Researcher: The target is a YbaK/aminoacyl-tRNA synthetase-associated domain-containing protein from Myxococcota.

Target sequence: MLDMIVRYLHESLIPFRLSSYPSLEHLPKAAQPIPKYAVLVDTQLAVVADKLTILCFVATDHVDLSALANELDAGVVDATADDLPDALKRYEGPPPPLGQLFGIPVIVDERVTHWTSLVCQPFGESDYVEIPYDDFARQEQPRISSFARAGELPAHAGAAAAASTAG

Starting minibinder: SDRMQKYIDSIEDLEDYKDLFEELGNQLLILISFLSNSSLSDEQRSEIREQYDEVSDYHMEVARKIRAQ

Computed backbone of the complex, before any changes:
């Protein structure tokens, strides 16, 4: 798995840096050690206008598929197992945002584009792959959309109490 | 090492930067292969990881030089 990814990056002339944090794999994504100039991303598979698509977003953000559908004026639904090519069926975690490696288009949330590098954790494994955003974007030619939102930081006790801010 | 940094600093031709990028990438692939070996001791893994980190830093630096062209 990791070998496939780094060979793809090498053949695509994308510089990369690997980190392994096995002792930290149980930590929340917001707590994982990421360089200050980089952003940890997550991915989600969706069917966008009848095409399997990788959605790439800041790992601590919340994906709003309805916002994506409205912006694209197209149907957007979660992918199911039947939508997956064999290459992705072999893995249980989210794929890296390397769409051309799998023959799948990528949509990147705008909040990712402001960072010098992105860091992904391919398929939820213990290895972290850092790549410069500009090299990623040159290779993957992603569509940019606004579909992920920063979570509301709790006003201290508010997120822990039944008294939510829903009103 | 200092030798690699002196070589990088001496390069003026874009094609030489690209050749070095490819060579450093090939070295990274080899080092990653060693790090995937489950029979390594913690000390061996740490030593290979240090070498990996050094090559990775040069790889990123050469990429920045290519981009600046």
């Amino acid at each position: 798995m990791l070998d496939m990814i780094v060979r793809y990056l090498h053949e695509s002339l994308i510089p990369f840096r690997l980190s392994s944090y096995p002792s930290l794999e149980h930590l929340p994504k917001a707590a994982q050690p990421i360089p200050k100039y980089a952003v940890l991303v997550d991915t989600q598979l969706a069917v966008v206008a009848d095409k399997l698509t990788i959605l790439c977003f800041v790992a601590t953000d919340h994906v709003d598929l309805s916002a994506l559908a409205n912006e694209l004026d197209a149907g957007v639904v979660d992918a199911t197992a039947d939508d997956l090519p064999d290459a992705l069926k072999r893995y249980e975690g989210p794929p890296p945002p390397l769409g051309q490696l799998f023959g799948i288009p990528v949509i990147v949330d705008e909040r990712v584009t402001h960072w010098t590098s992105l860091v992904c954790q391919p398929f939820g494994e213990s290895d972290y792959v850092e790549i410069p955003y500009d090299d990623f974007a040159r290779q993957e030619q992603p569509r940019i959309s606004s579909f992920a939102r920063a979570g509301e930081l709790p006003a201290h006790a508010g997120a822990a109490a039944a008294a939510s801010t829903a009103g | 090492s200092d030798r690699m940094q002196k070589y990088i600093d001496s390069i003026e031709d874009l094609e030489d930067y690209k050749d070095l990028f490819e060579e450093l990438g090939n070295q990274l692939l080899i080092l990653i292969s060693f790090l995937s070996n489950s029979s390594l001791s913690d000390e061996q893994r740490s030593e290979i990881r240090e070498q990996y980190d050094e090559v990775s830093d040069y790889h990123m630096e050469v990429a920045r030089k290519i981009r600046a062209q």

Modeller: Every structure and binding outcome here is a computed prediction, not a measurement.

Researcher: In the binder, G25 grazes target H10 and R67 forms a salt bridge with target D135. What does G25L+R67K do?

Modeller: Predicted binding is reduced, so the starting design remains the current lead. No reliable pose emerges; leucine may crowd the interface, or lysine may pair less well.

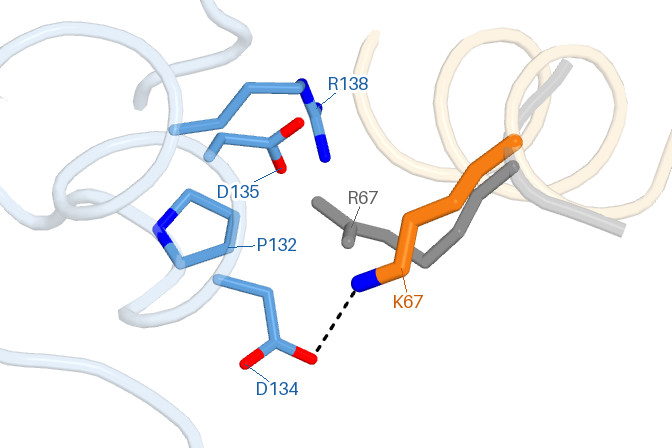
Binder R67K near target D135 and R138, with the old side chain gray, the new one orange and target residues blue. These views use one predicted model apiece and draw its polar contacts as dashes; the text goes by what most predictions agree on, which may be fewer bonds.

Researcher: And F21Y+Q27Y? F21 rests against target L13, I14 and P15; Q27 has no consistent contact.

Modeller: Predicted affinity rises sharply, and this mutant becomes the current lead. Y21 contacts target H10 and L13 and hydrogen-bonds to the H10 backbone. Binder E22 and H59 replace N26 in bonding to that histidine. Y27 stays unengaged, so the Y21 hydroxyl is the likelier cause, though it is not isolated.

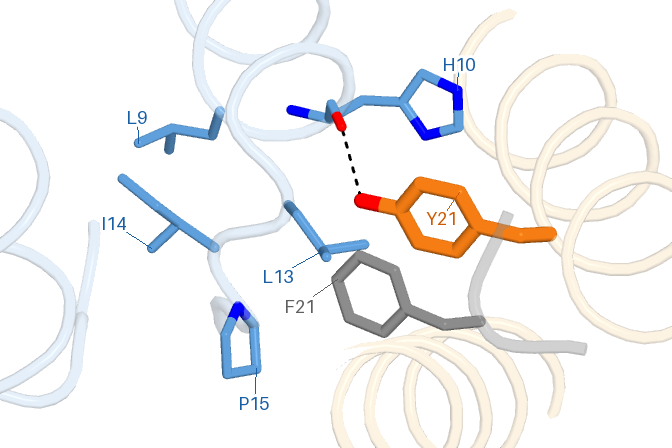
Binder F21Y beside target H10, L13, I14 and P15.

Researcher: Binder Y52 touches target L18, while R67 meets target L13 and D135, near R138. What about Y52D+R67E?

Modeller: It is computed to be strongly unfavorable, with no dependable pose. Aspartate probably covers leucine poorly, and glutamate could repel target D135.

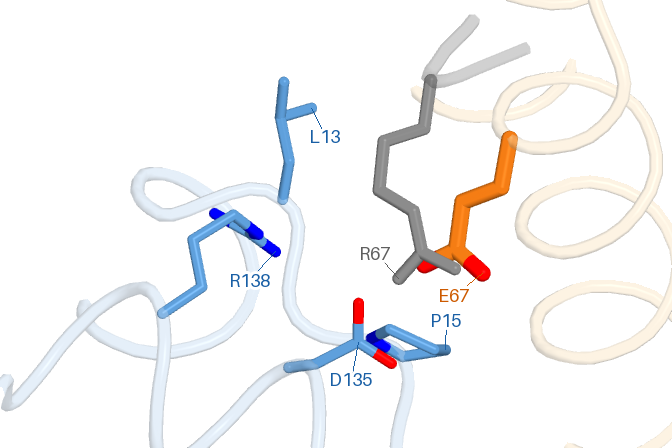
Binder R67E with target L13, D135 and R138.

Researcher: I32W+H59S? I32 lies against target L2, V6 and L18; H59 bonds to target H10 and contacts F16.

Modeller: Predicted affinity falls steeply, and the binder's placement is uncertain. Tryptophan may be too bulky, and serine too short to span histidine's contacts.

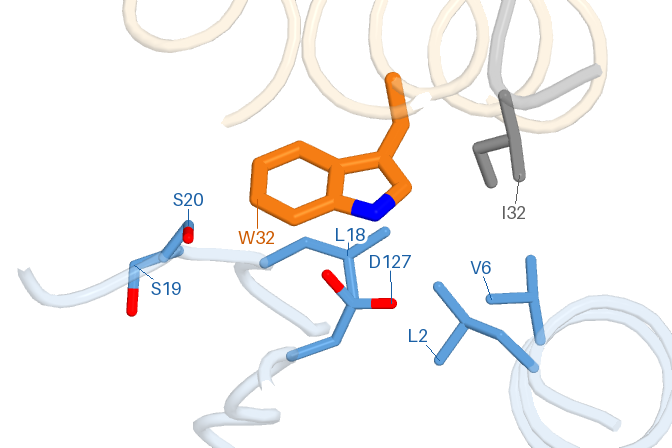
Binder I32W among target L2, V6 and L18.

Researcher: Binder Y21 and E22 hydrogen-bond to target H10, and L28 skims target F16. How does Y21H+E22R+L28F fare?

Modeller: Predicted binding is greatly reduced. H21 bonds to target H10, but no longer to its backbone, and R22 hardly reaches it. Those losses may outweigh F28's packing against target F16 and L18.

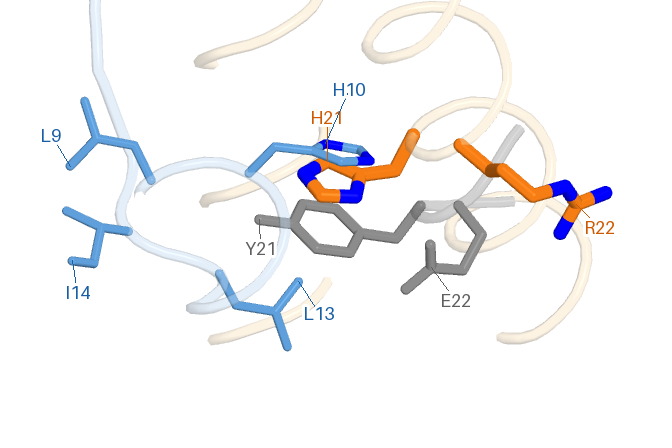
Binder Y21H+E22R around target H10 and L13.

Researcher: What of L29H+R64F? L29 sits against D3, V6 and R7 in a target helix, and R64 against target P15.

Modeller: The pair is computed to be highly unfavorable. Without a trustworthy pose, one possibility is that polar histidine fits leucine's packing site badly.

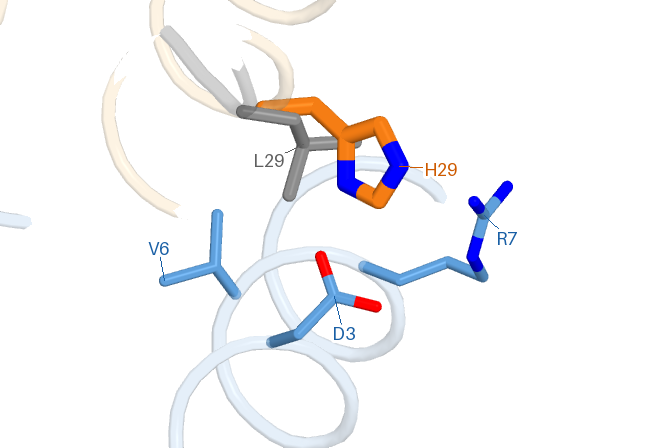
Binder L29H facing target D3, V6 and R7.

Researcher: L28V+H59Y+R67Q alters a light contact with target F16, a bond to target H10 and the bridge to target D135, respectively. What happens?

Modeller: Predicted affinity falls a long way. V28 touches target F16 and Y59 keeps the H10 bond, while Q67 only hydrogen-bonds to target D135. Losing the charge pair may contribute.

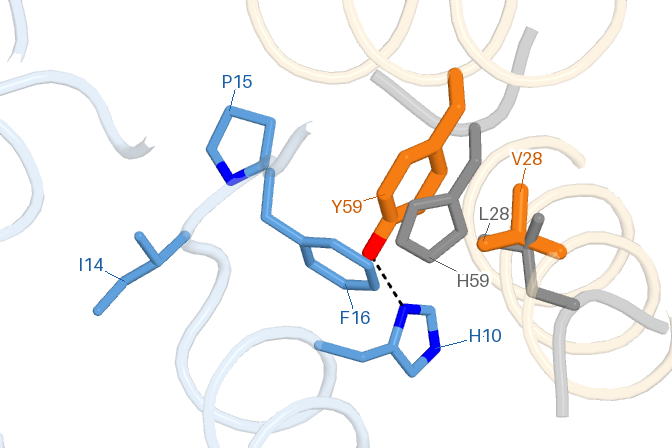
Binder H59Y+L28V near target H10, P15 and F16.

Researcher: And L29V+I32E? Both original residues contact target V6, with I32 also reaching target L2 and L18.

Modeller: Predicted binding is much reduced, with no settled pose. Burying glutamate among hydrocarbon side chains is probably costly, and valine may leave a gap.

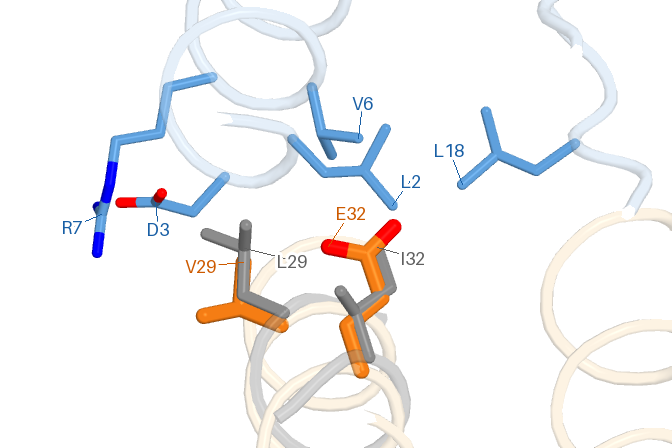
Binder L29V+I32E, overlaid on the earlier pose, with target L2, V6 and L18.

Researcher: Binder R49 bonds to the backbone of target L18, Y52 leans on that leucine, and D53 lacks a regular partner. What does R49H+Y52I+D53K give?

Modeller: Predicted binding is improved, making this the current lead. H49 meets target S20, I52 retains target L18, and K53 approaches the like-charged target R17. Binder L28 now nestles against target V6, F16 and L18, although I32 loses L18. Better hydrophobic seating may explain the gain, but no single substitution can be credited.

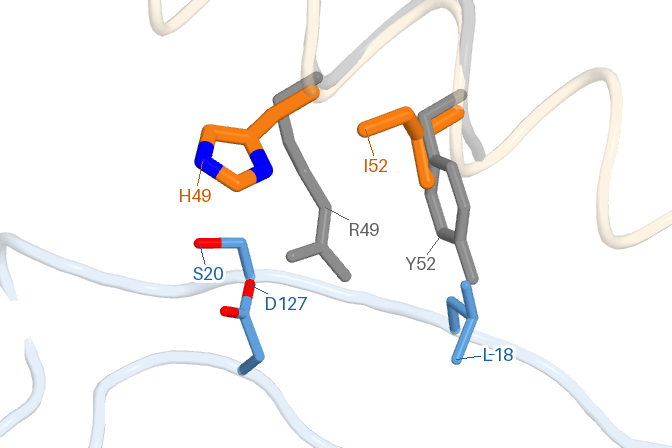
Binder R49H+Y52I near target L18 and S20, with the old binder overlaid on the new pose.

Researcher: Y21F+H49N? Y21 bonds to the target H10 backbone, and H49 touches target S20.

Modeller: There is a large fall in predicted affinity. Both replacements keep their packing partners, but F21 cannot make the hydrogen bond, suggesting the hydroxyl matters.

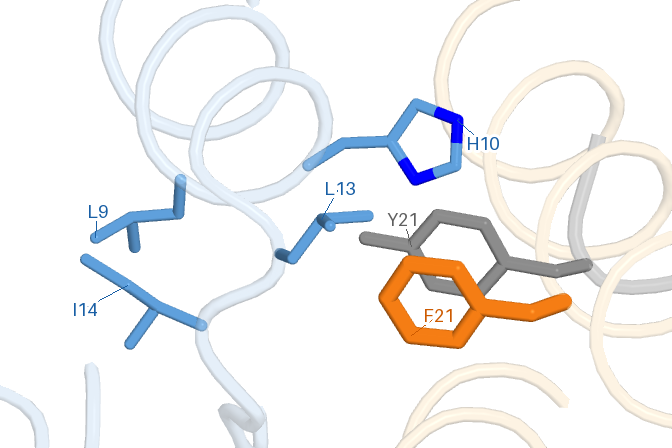
Binder Y21F beside target H10 and L13.

Researcher: What about Y21F+R67K? Besides bridging to target D135, R67 now contacts target L13 and P15 and bonds to the L13 backbone.

Modeller: Predicted binding is again sharply reduced. F21 touches only target L13, and K67 keeps only the salt bridge. Both backbone bonds disappear, so preserving a ring and a charge seems insufficient.

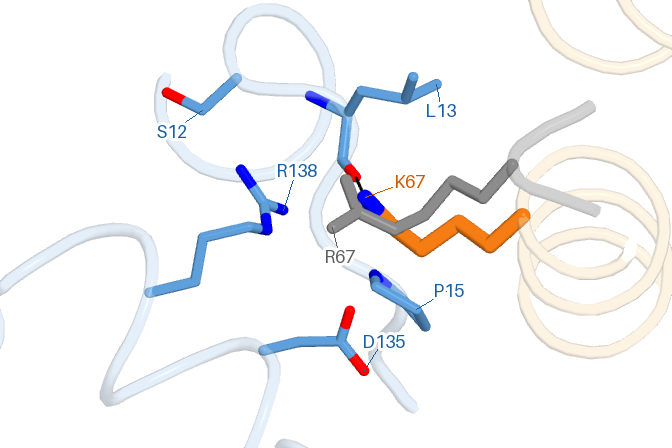
Binder R67K with target L13, P15 and D135.

Researcher: L29V+M60R+R67L changes that arginine, the leucine on target V6, and M60, which spans target P15, F16, R17 and P132. The result?

Modeller: It is computed to be very unfavorable, and no clear pose forms. L67 cannot make a salt bridge, and R60 might repel target R17.

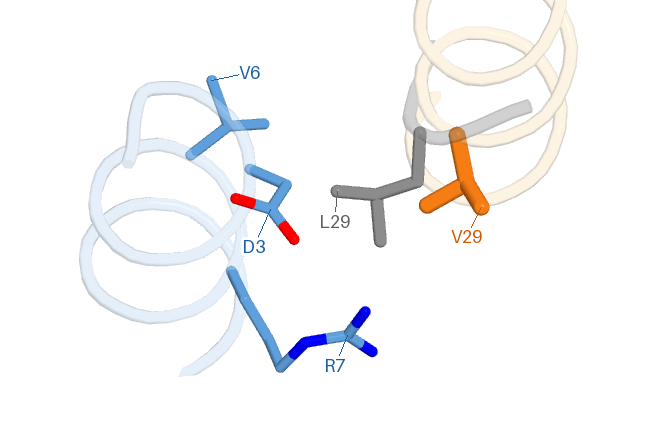
Binder L29V, overlaid on the earlier pose, with target D3, V6 and R7.

Researcher: Y21H+I32H+M60D? Y21 holds target H10, I32 covers target L2, D3 and V6, and M60 lies over target P15 and F16.

Modeller: Predicted affinity falls heavily. The contacts are unresolved, but making these packing residues more polar plausibly weakens the hydrophobic face.

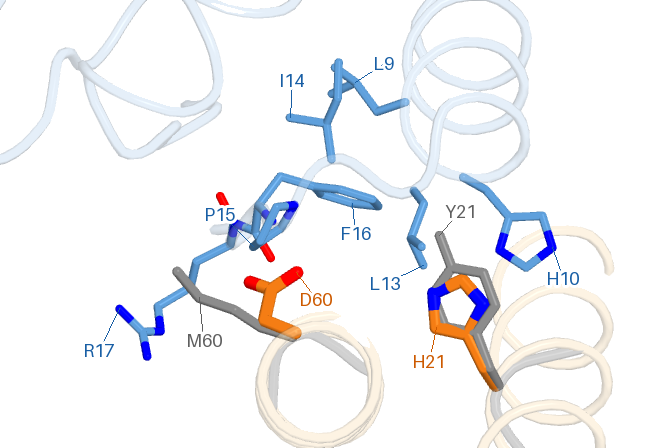
Binder M60D+Y21H, overlaid on the earlier pose, near target H10, P15 and R17.

Researcher: Binder E22 bonds to target H10, D57 pairs with target R17, and M60 packs alongside. How about E22Q+D57E+M60Q?

Modeller: This mutant is computed to be unfavorable. Q22 keeps its bond, and Q60 hydrogen-bonds to target R17 and the P15 backbone, but E57 loses the salt bridge. The added bonds may not repay that loss and methionine's removal.

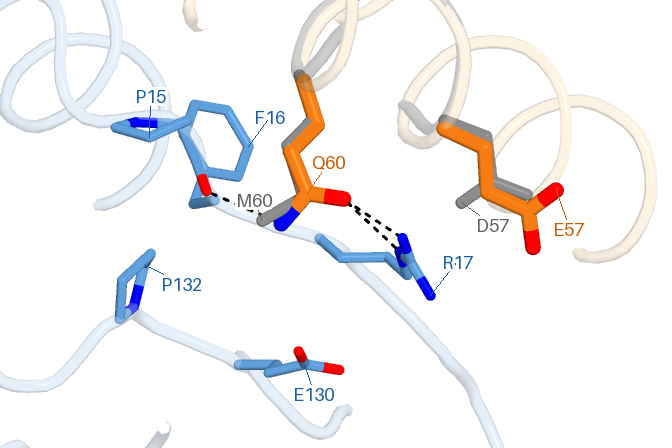
Binder M60Q+D57E beside target P15, R17 and P132.

Researcher: And I32M+S56I? I32 contacts target L2, D3 and V6; S56 touches target L18 and bonds to its backbone.

Modeller: Predicted binding is severely reduced, without a credible pose. I56 lacks serine's hydroxyl and may crowd the target backbone, though M32 could also contribute.

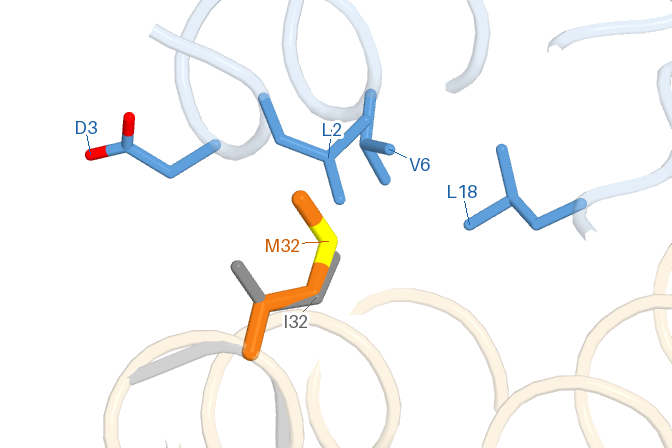
Binder I32M, overlaid on the earlier pose, with target L2, D3 and V6.

Researcher: Y21W+H59F replaces two residues that hydrogen-bond to target H10. What follows?

Modeller: Predicted affinity falls substantially. W21 still bonds to target H10, but F59 merely packs against target H10 and F16, and binder E22 loses its bond. Disrupting the polar network around that histidine is a plausible cause.

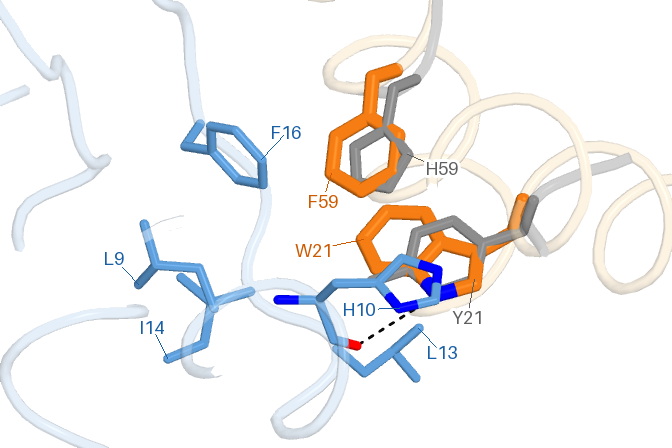
Binder Y21W+H59F around target H10, L13 and F16.

Researcher: H49Q+I52F+M60Y? The originals touch target S20, L18 and the P15 patch, respectively.

Modeller: Predicted binding is reduced. F52 and Y60 retain those partners, but Q49 disengages and binder L28 loses target V6, F16 and L18. The larger rings may prop the surfaces apart.

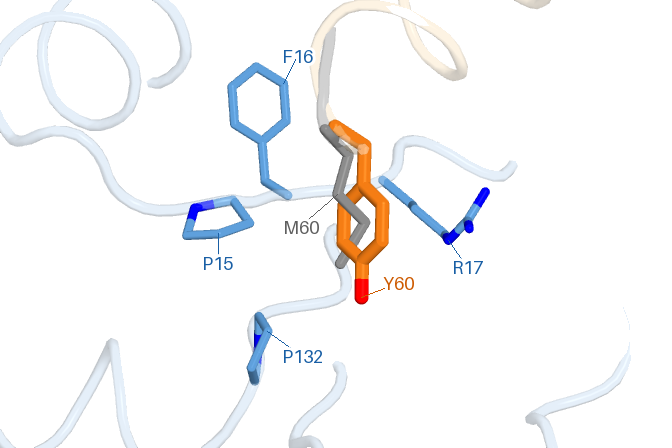
Binder M60Y with target P15, F16, R17 and P132.

Researcher: What does L28K+H59R do? L28 contacts target V6, F16 and L18, and H59 engages target H10 and F16.

Modeller: It is computed to be strongly unfavorable, leaving the pose undetermined. Positive charges probably suit this largely hydrophobic surface poorly.

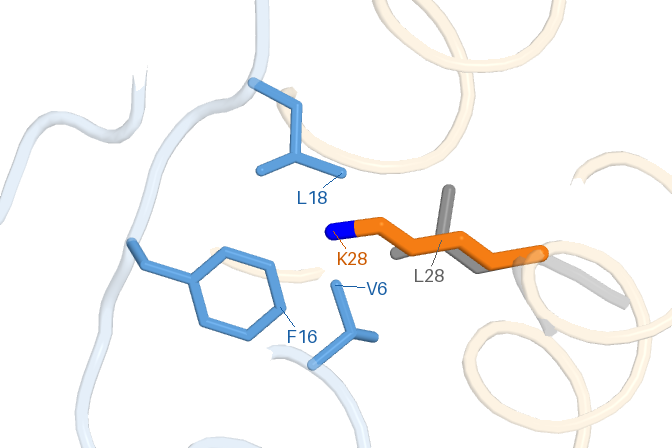
Binder L28K, overlaid on the earlier pose, with target V6, F16 and L18.

Researcher: Which design is best overall?

Modeller: The one carrying F21Y+Q27Y and R49H+Y52I+D53K, with predicted binding greatly improved over the start and a confidently modelled interface.

Final sequence: SDRMQKYIDSIEDLEDYKDLYEELGNYLLILISFLSNSSLSDEQRSEIHEQIKEVSDYHMEVARKIRAQ

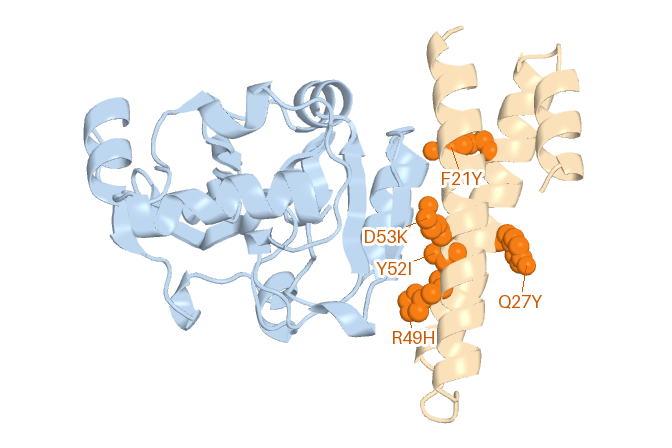
The whole final complex, with the target pale blue, the binder pale orange and side chains differing from the start as orange spheres.

Researcher: What does this target want from a binder?

Modeller: The predictions favor hydrogen-bonding partners around target H10: binder Y21, E22 and H59. They favor aliphatic side chains at binder 28, 29, 32 and 52 over the target's V6, F16 and L18 surface, and methionine at 60 against target P15. Small, polar binder S56 bonds to the target backbone, D57 pairs with target R17, and R67 reaches both target D135 and the L13 backbone.

Since the substitutions come in groups, individual preferences remain inferences. The predictions argue against adding charge or bulky rings to the hydrophobic face, removing the binder's hydroxyls at 21 and 56, or replacing its R67, even with lysine.